Interviewer: A tryptophan sits in a loop at this site on our target, the selenium-dependent hydroxylase accessory protein YqeC from Bacillota.

The target sequence is: MELRELLEIGPGLTALIGGGGKTTLMYHLASELRQQGTVLVCTTTKIWPPAHLRVCTEEGTLREELRRRGIACTGTPTEQGKLTAPAIDNWETMADFVLVEADGSAGRPFKAHTDWEPVLPEERQATVLVMGADGFGKPISRMAHRPELYARLAGATEDQEVTPELAARVVRLEGLHDRVFLNQVDRAEEWPLARRLAAVLDCPVTAGTLREGRWQRLK

The starting minibinder, 64 residues long, is: KRKYTPDEEQAVKTAKLFDKYFKENGDVDDDQIRMSFEAFKKEFPDVYEEYRKENGPTALEKLQ

Here is the predicted structure of the unmutated complex.
Amino acid sequence: MELRELLEIGPGLTALIGGGGKTTLMYHLASELRQQGTVLVCTTTKIWPPAHLRVCTEEGTLREELRRRGIACTGTPTEQGKLTAPAIDNWETMADFVLVEADGSAGRPFKAHTDWEPVLPEERQATVLVMGADGFGKPISRMAHRPELYARLAGATEDQEVTPELAARVVRLEGLHDRVFLNQVDRAEEWPLARRLAAVLDCPVTAGTLREGRWQRLK
Amino acid sequence: KRKYTPDEEQAVKTAKLFDKYFKENGDVDDDQIRMSFEAFKKEFPDVYEEYRKENGPTALEKLQ
Repeated sequence: MELRELLEIGPGLTALIGGGGKTTLMYHLASELRQQGTVLVCTTTKIWPPAHLRVCTEEGTLREELRRRGIACTGTPTEQGKLTAPAIDNWETMADFVLVEADGSAGRPFKAHTDWEPVLPEERQATVLVMGADGFGKPISRMAHRPELYARLAGATEDQEVTPELAARVVRLEGLHDRVFLNQVDRAEEWPLARRLAAVLDCPVTAGTLREGRWQRLK
Repeated sequence: KRKYTPDEEQAVKTAKLFDKYFKENGDVDDDQIRMSFEAFKKEFPDVYEEYRKENGPTALEKLQ
């Protein structure tokens, strides 16, 4: 079963938030969804441009690329080379599937969010939250972006280790998600941690290793 | 040396951005660097090899 099916990705706009490989998830889903319809990839914050998808900055070029390959990236180039939010009017509905990275990357497997982030489009049909299993058993101070806020939401201190139950508490209190993907489940002993996470979350949960093409739905 | 398509030219441009970023920042965003160069190599293997010959080891190779 494809990852798009396990995460219940339907037509329209899907937002991706969190840490632990959400950009990798976005491009993997784009590849699967391209077989089902047209796909547009972008961000409401900042992403690096893809090497494998045309980046279209004008509406006419974007429509042409969607006809040509059925898949494209859009956004506004910055001087540093990253893309920020699209400037094209109505980009949210220009493809059968629109995938949006809706918060910034921090390179950490867990993340707490503020009032100004994520930047979630109103047009979204679902929000997928990504976390990394590499962070379990390690301190909040090292494994969470905004570690002070993360610890406060968890009712913990920054030197405490992230457990599945602790991460689930933060996710449930923030309430930003419709589905969860737990990435970086590399070793056999990490699967029990993934199952503990799924047991305490009240939403679809899929876990696995994007880099290795292995995943399974747990809830 | 053959003329590159617009898709191949974008792949080269993106590779240059990531090689510059790696030089300035090291292994920050290393997953995105790996994904970008792996996609480049898979989609346009002859262009990727020519890029390596002209520009030296890529950020992907340096991350290994």

How do they meet?

Designer: Every structure and binding outcome here comes from computation rather than measurement. The binder's first helix lies along the target loop carrying that tryptophan, Trp48. A binder loop containing Asp29 leads into the second helix, which reaches target Thr23, Tyr27 and His52.

Interviewer: Which way does affinity move with the binder mutation F18D?

Designer: Downward, in the prediction. Phe18, in the first helix, rests against target Trp48, and with aspartate the binder has no reliable placement. A small charged group probably makes a poor partner for the indole ring.

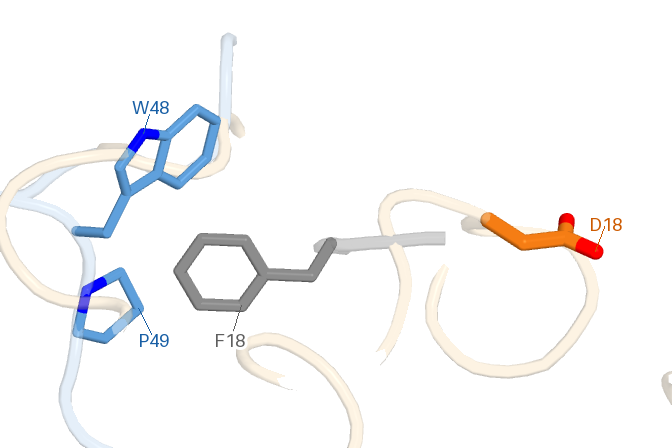
F18D overlaid on the earlier pose, with the old side chain gray, the new one orange, and target Trp48 and Pro49 blue. These views use one predicted model apiece and draw its polar contacts as dashes; the text goes by what most predictions agree on, which may be fewer bonds.

Interviewer: Does Q32K leave binding intact?

Designer: No, it impairs predicted binding. Gln32, in the second helix, touches target Thr23 and Trp48, while the lysine variant's position is uncertain. A longer, positive side chain may fit that space badly.

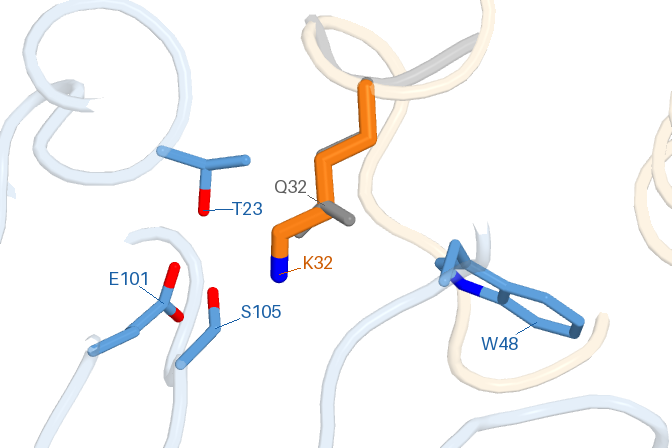
Q32K overlaid on the earlier pose, with target Thr23, Trp48, Glu101 and Ser105.

Interviewer: Is L17D predicted to be the better binder?

Designer: Yes, predicted better, so it becomes the current lead. Like leucine, this first-helix aspartate touches target Gly81. Binder Thr14 shifts from target Ala51 to Pro49, binder Asp29 gains a hydrogen bond to target Ser105, and binder Asp31 meets target Gly21. The benefit may come from this resettling.

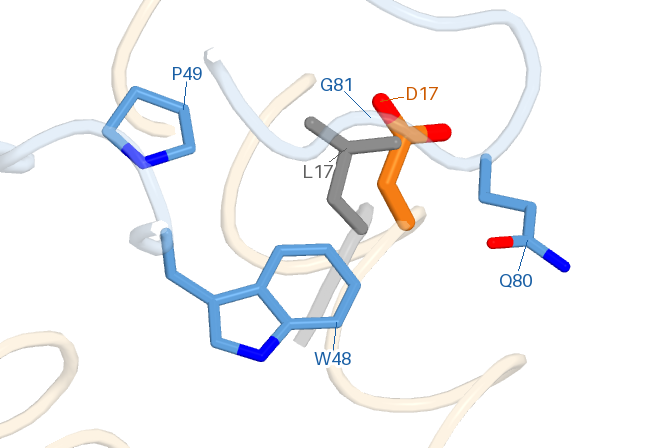
L17D with target Trp48, Pro49, Gln80 and Gly81.

Interviewer: What would you expect A39H to do to binding strength?

Designer: Probably weaken it. Both side chains reach target His52 from the second helix, so the contacts don't explain the predicted loss.

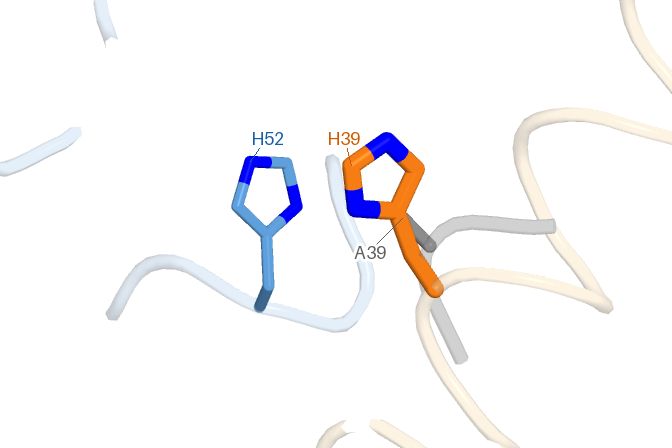
A39H with target His52.

Interviewer: Where does affinity go with M35F?

Designer: It stays about level in the prediction, so we keep methionine. From the second helix, Met35 lies against target Thr23, Thr24 and Tyr27. Phenylalanine exchanges Thr24 for His52, apparently an even trade between hydrophobic side chains.

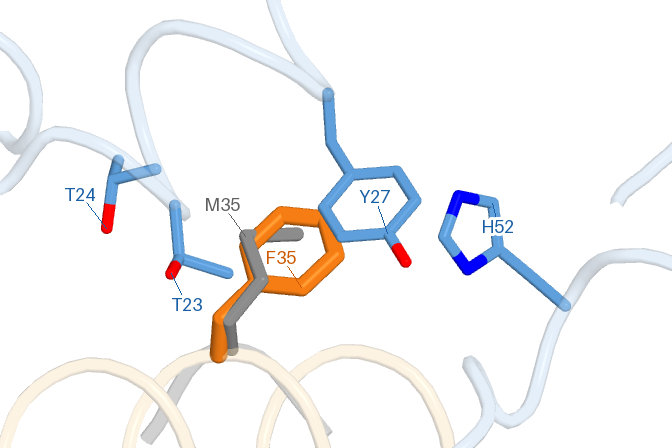
M35F with target Thr23, Thr24, Tyr27 and His52.

Interviewer: Is binding preserved with D29K?

Designer: No, it is predicted to be far weaker. Asp29 hydrogen-bonds from the binder's loop to target Ser105, and the variant finds no dependable pose. Lysine's side chain cannot accept that bond, which may be the cause.

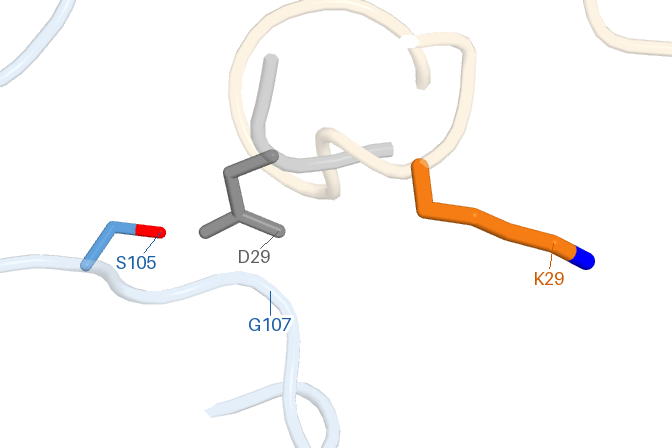
D29K overlaid on the earlier pose, with target Ser105 and Gly107.

Interviewer: Does M35R make a better binder?

Designer: No, it is predicted far worse. Methionine's packing against target Thr23, Thr24 and Tyr27 gives way to an uncertain arrangement. Since bulky phenylalanine is tolerated, burying a charge is a likelier problem than size alone.

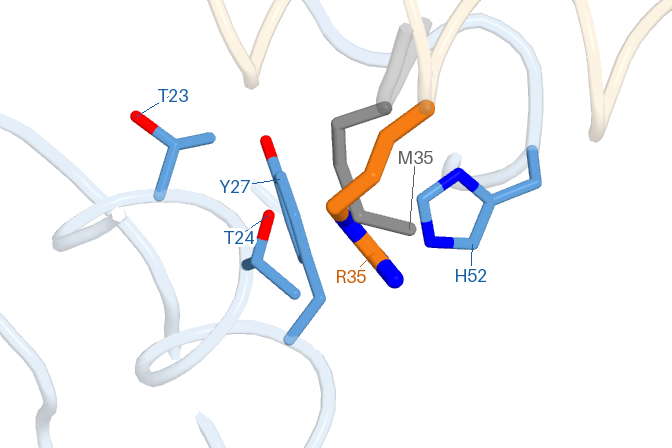
M35R with target Thr23, Thr24, Tyr27 and His52.

Interviewer: What should D29Y do, if anything?

Designer: It is expected to weaken binding greatly. Again the binder gives up the aspartate that bonds to target Ser105, and again it cannot be placed reliably. Together, lysine and tyrosine suggest that this loop position needs a compact hydrogen-bond acceptor.

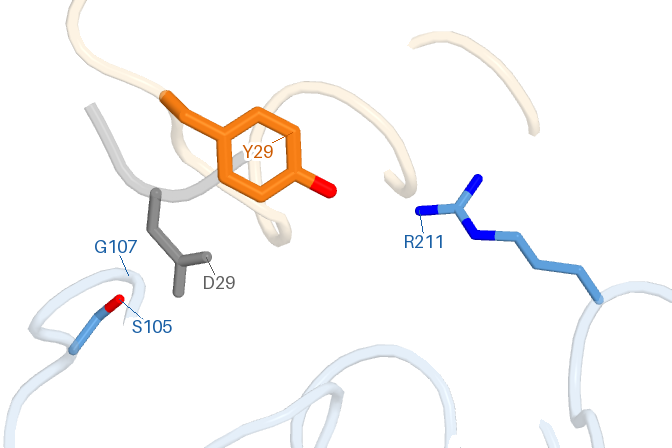
D29Y overlaid on the earlier pose, with target Ser105, Gly107 and Arg211.

Interviewer: In which direction does D31L take affinity?

Designer: Steeply downward, as modelled. Asp31, in the second helix, touches target Gly21 and hydrogen-bonds to the Thr23 and Thr24 backbone and the Thr24 side chain. Backbone amides at the start of a helix, as here, suit a carboxylate. Leucine cannot make those bonds, which may be why no convincing complex emerges.

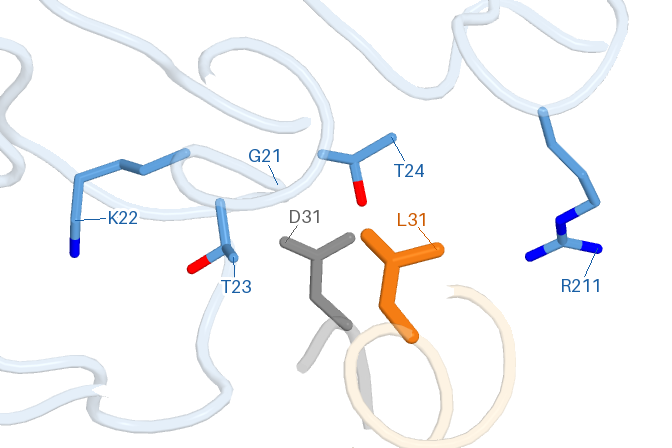
D31L with target Gly21, Lys22, Thr23, Thr24 and Arg211.

Interviewer: Does Q32F leave binding intact?

Designer: No, computed binding weakens. Glutamine fits against target Thr23 and Trp48, whereas phenylalanine leaves the pose in doubt. With lysine also losing, the position seems to prefer a neutral polar group of moderate size.

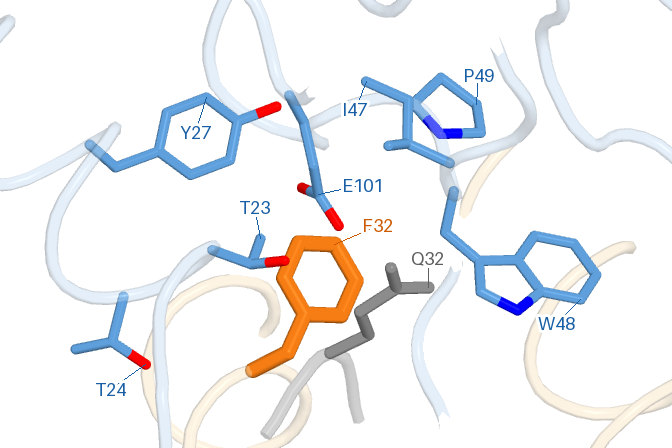
Q32F with target residues including Thr23, Ile47, Trp48 and Glu101.

Interviewer: Is Y21D predicted to beat the current lead?

Designer: Yes, and it is carried forward. Tyr21, in the first helix, touches target Trp48 and Gln80, while aspartate keeps only Trp48. Binder Asp17 now reaches Trp48 too, and binder Asp31 adds a hydrogen bond to the target's Lys22 backbone. Those gains may outweigh losing binder Asp7's salt bridge to target Arg68 and binder Gln10's bonds to the target backbone at Leu53 and Val55.

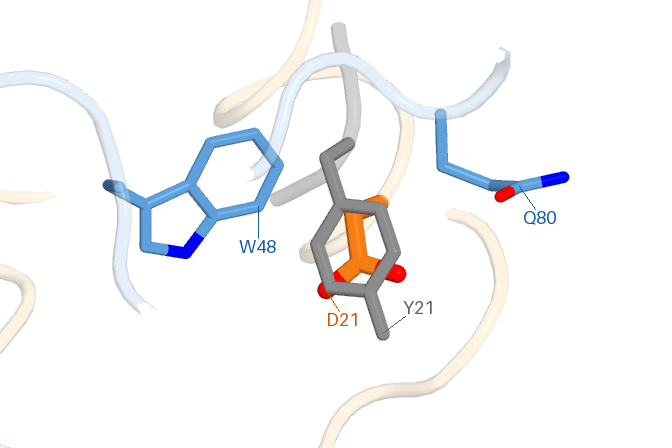
Y21D with target Trp48 and Gln80.

Interviewer: What do you expect from F18I?

Designer: Much stronger predicted binding, making this the current lead. Isoleucine keeps phenylalanine's hydrophobic contact with target Trp48, and binder Thr14 moves from target Pro49 onto that ring. Binder Gln32 leaves it and hydrogen-bonds to target Lys82 and the Lys46 backbone. A smaller side chain that stays nonpolar, unlike aspartate, may let its neighbors settle better.

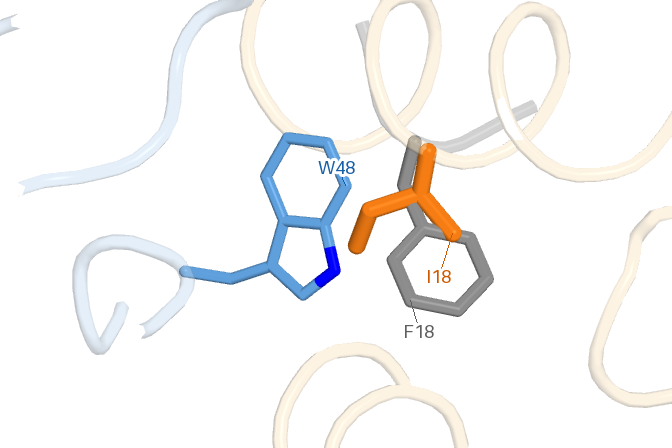
F18I with target Trp48.

Interviewer: Which way does affinity move with D31V?

Designer: Downward, by prediction. Asp31 now bonds to the target backbone from Lys22 through Thr24, plus the Thr24 side chain, while valine makes no lasting contact. Binder Gln10 regains bonds to the target backbone, apparently without making up the difference. As with leucine, the missing carboxylate is the likely cost.

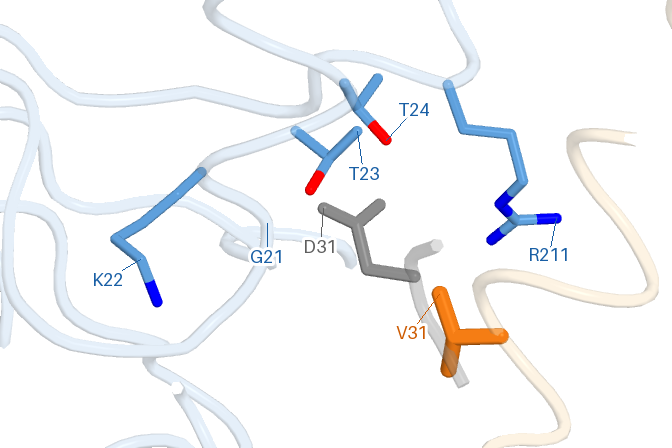
D31V with target Gly21, Lys22, Thr23, Thr24 and Arg211.

Interviewer: Is binding preserved with D17K?

Designer: No, it is predicted to suffer. Lysine keeps aspartate's contact with target Trp48 and adds Gly81, but binder Thr14 loses Trp48 and binder Gln32 loses its bond to target Lys82. Aspartate outranks both leucine and lysine in their respective steps, so negative charge may suit this spot, although no salt bridge appears.

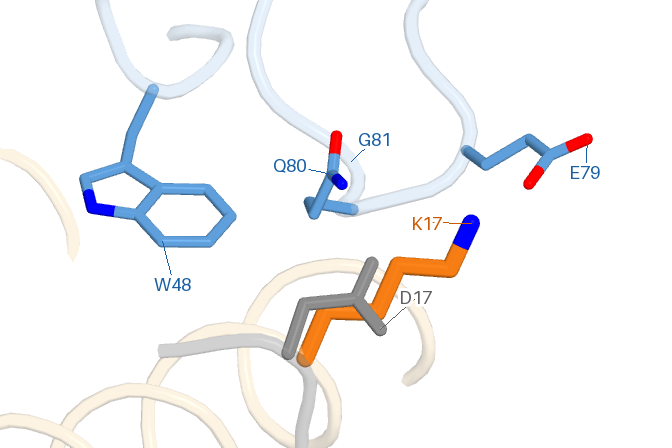
D17K with target Trp48, Glu79, Gln80 and Gly81.

Interviewer: Is the D21P variant the better binder?

Designer: No, predicted far worse. Aspartate leans on target Trp48, whereas proline holds no consistent contact. Proline also lacks the backbone hydrogen used in helical bonding, so it may distort the first helix.

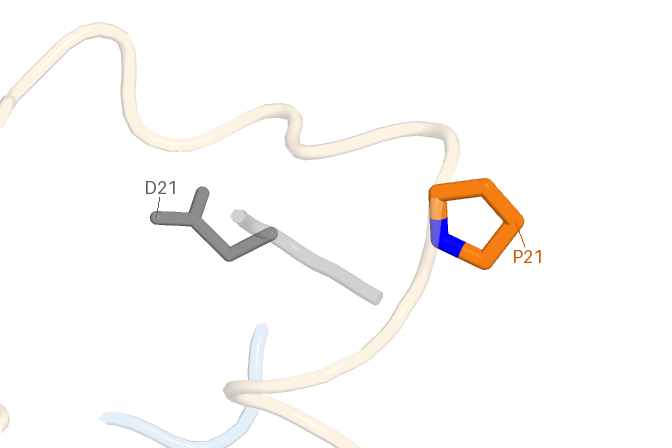
D21P, with the old binder overlaid on the new pose.

Interviewer: What would D27S do to binding strength?

Designer: Probably nothing, as the prediction is comparable, and the current lead stays. Asp27, in the binder's loop, only grazes target Ala106, and serine has no stable partner. Binder Gln32 loses its bond to target Lys82 here too, so that bond alone seems not to be decisive.

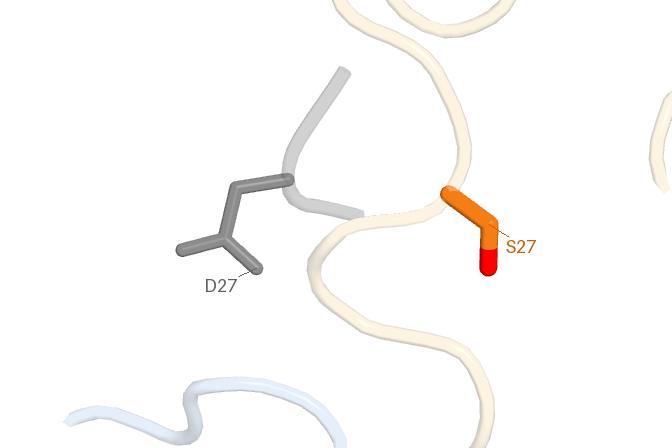
D27S, with the old binder overlaid on the new pose.

Interviewer: Where does affinity go with M35V?

Designer: Upward, as computed, and the mutation is kept. Valine touches target Thr23, Thr24 and Tyr27 just as methionine does, so the contacts don't explain the gain. A short, branched side chain may cover this patch while giving up less flexibility.

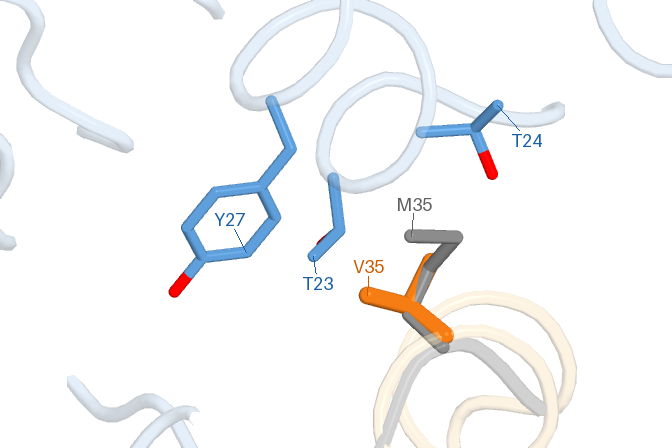
M35V with target Thr23, Thr24 and Tyr27.

Interviewer: Which design ranks highest overall?

Designer: L17D/F18I/Y21D/M35V, which is predicted to bind far better than the start and has a confidently modelled interface.

Its sequence is: KRKYTPDEEQAVKTAKDIDKDFKENGDVDDDQIRVSFEAFKKEFPDVYEEYRKENGPTALEKLQ

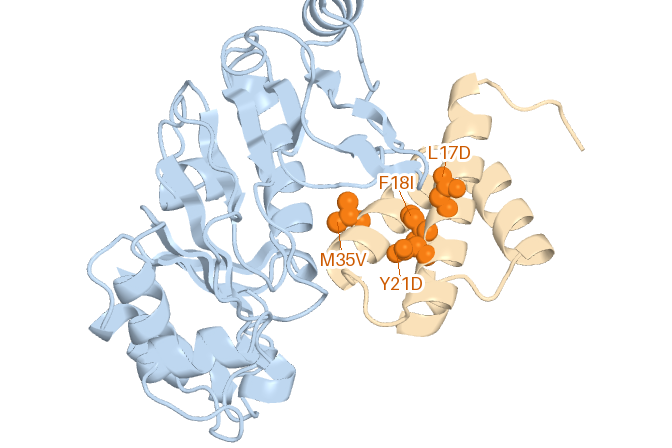
The final complex, with the target pale blue, the binder pale orange and the L17D/F18I/Y21D/M35V side chains as orange spheres.

Interviewer: What does this target want from a binder?

Designer: The predictions favor compact side chains around target Trp48, with a hydrophobic Ile18 on the binder flanked by Thr14, Asp17 and Asp21. They favor another small hydrophobic residue, binder Val35, against target Thr23, Thr24 and Tyr27.

They also favor keeping the binder's polar anchors. Asp29 bonds to target Ser105, Asp31 caps the target helix at Lys22 through Thr24, and Gln32's neutral amide bonds to target Lys82, Glu101 and the Lys46 backbone.

On the binder, they argue most strongly against lysine or tyrosine at 29, leucine at 31, arginine at 35 and proline at 21. They also disfavor lysine at 17, aspartate at 18, valine at 31, lysine or phenylalanine at 32, and histidine in place of Ala39.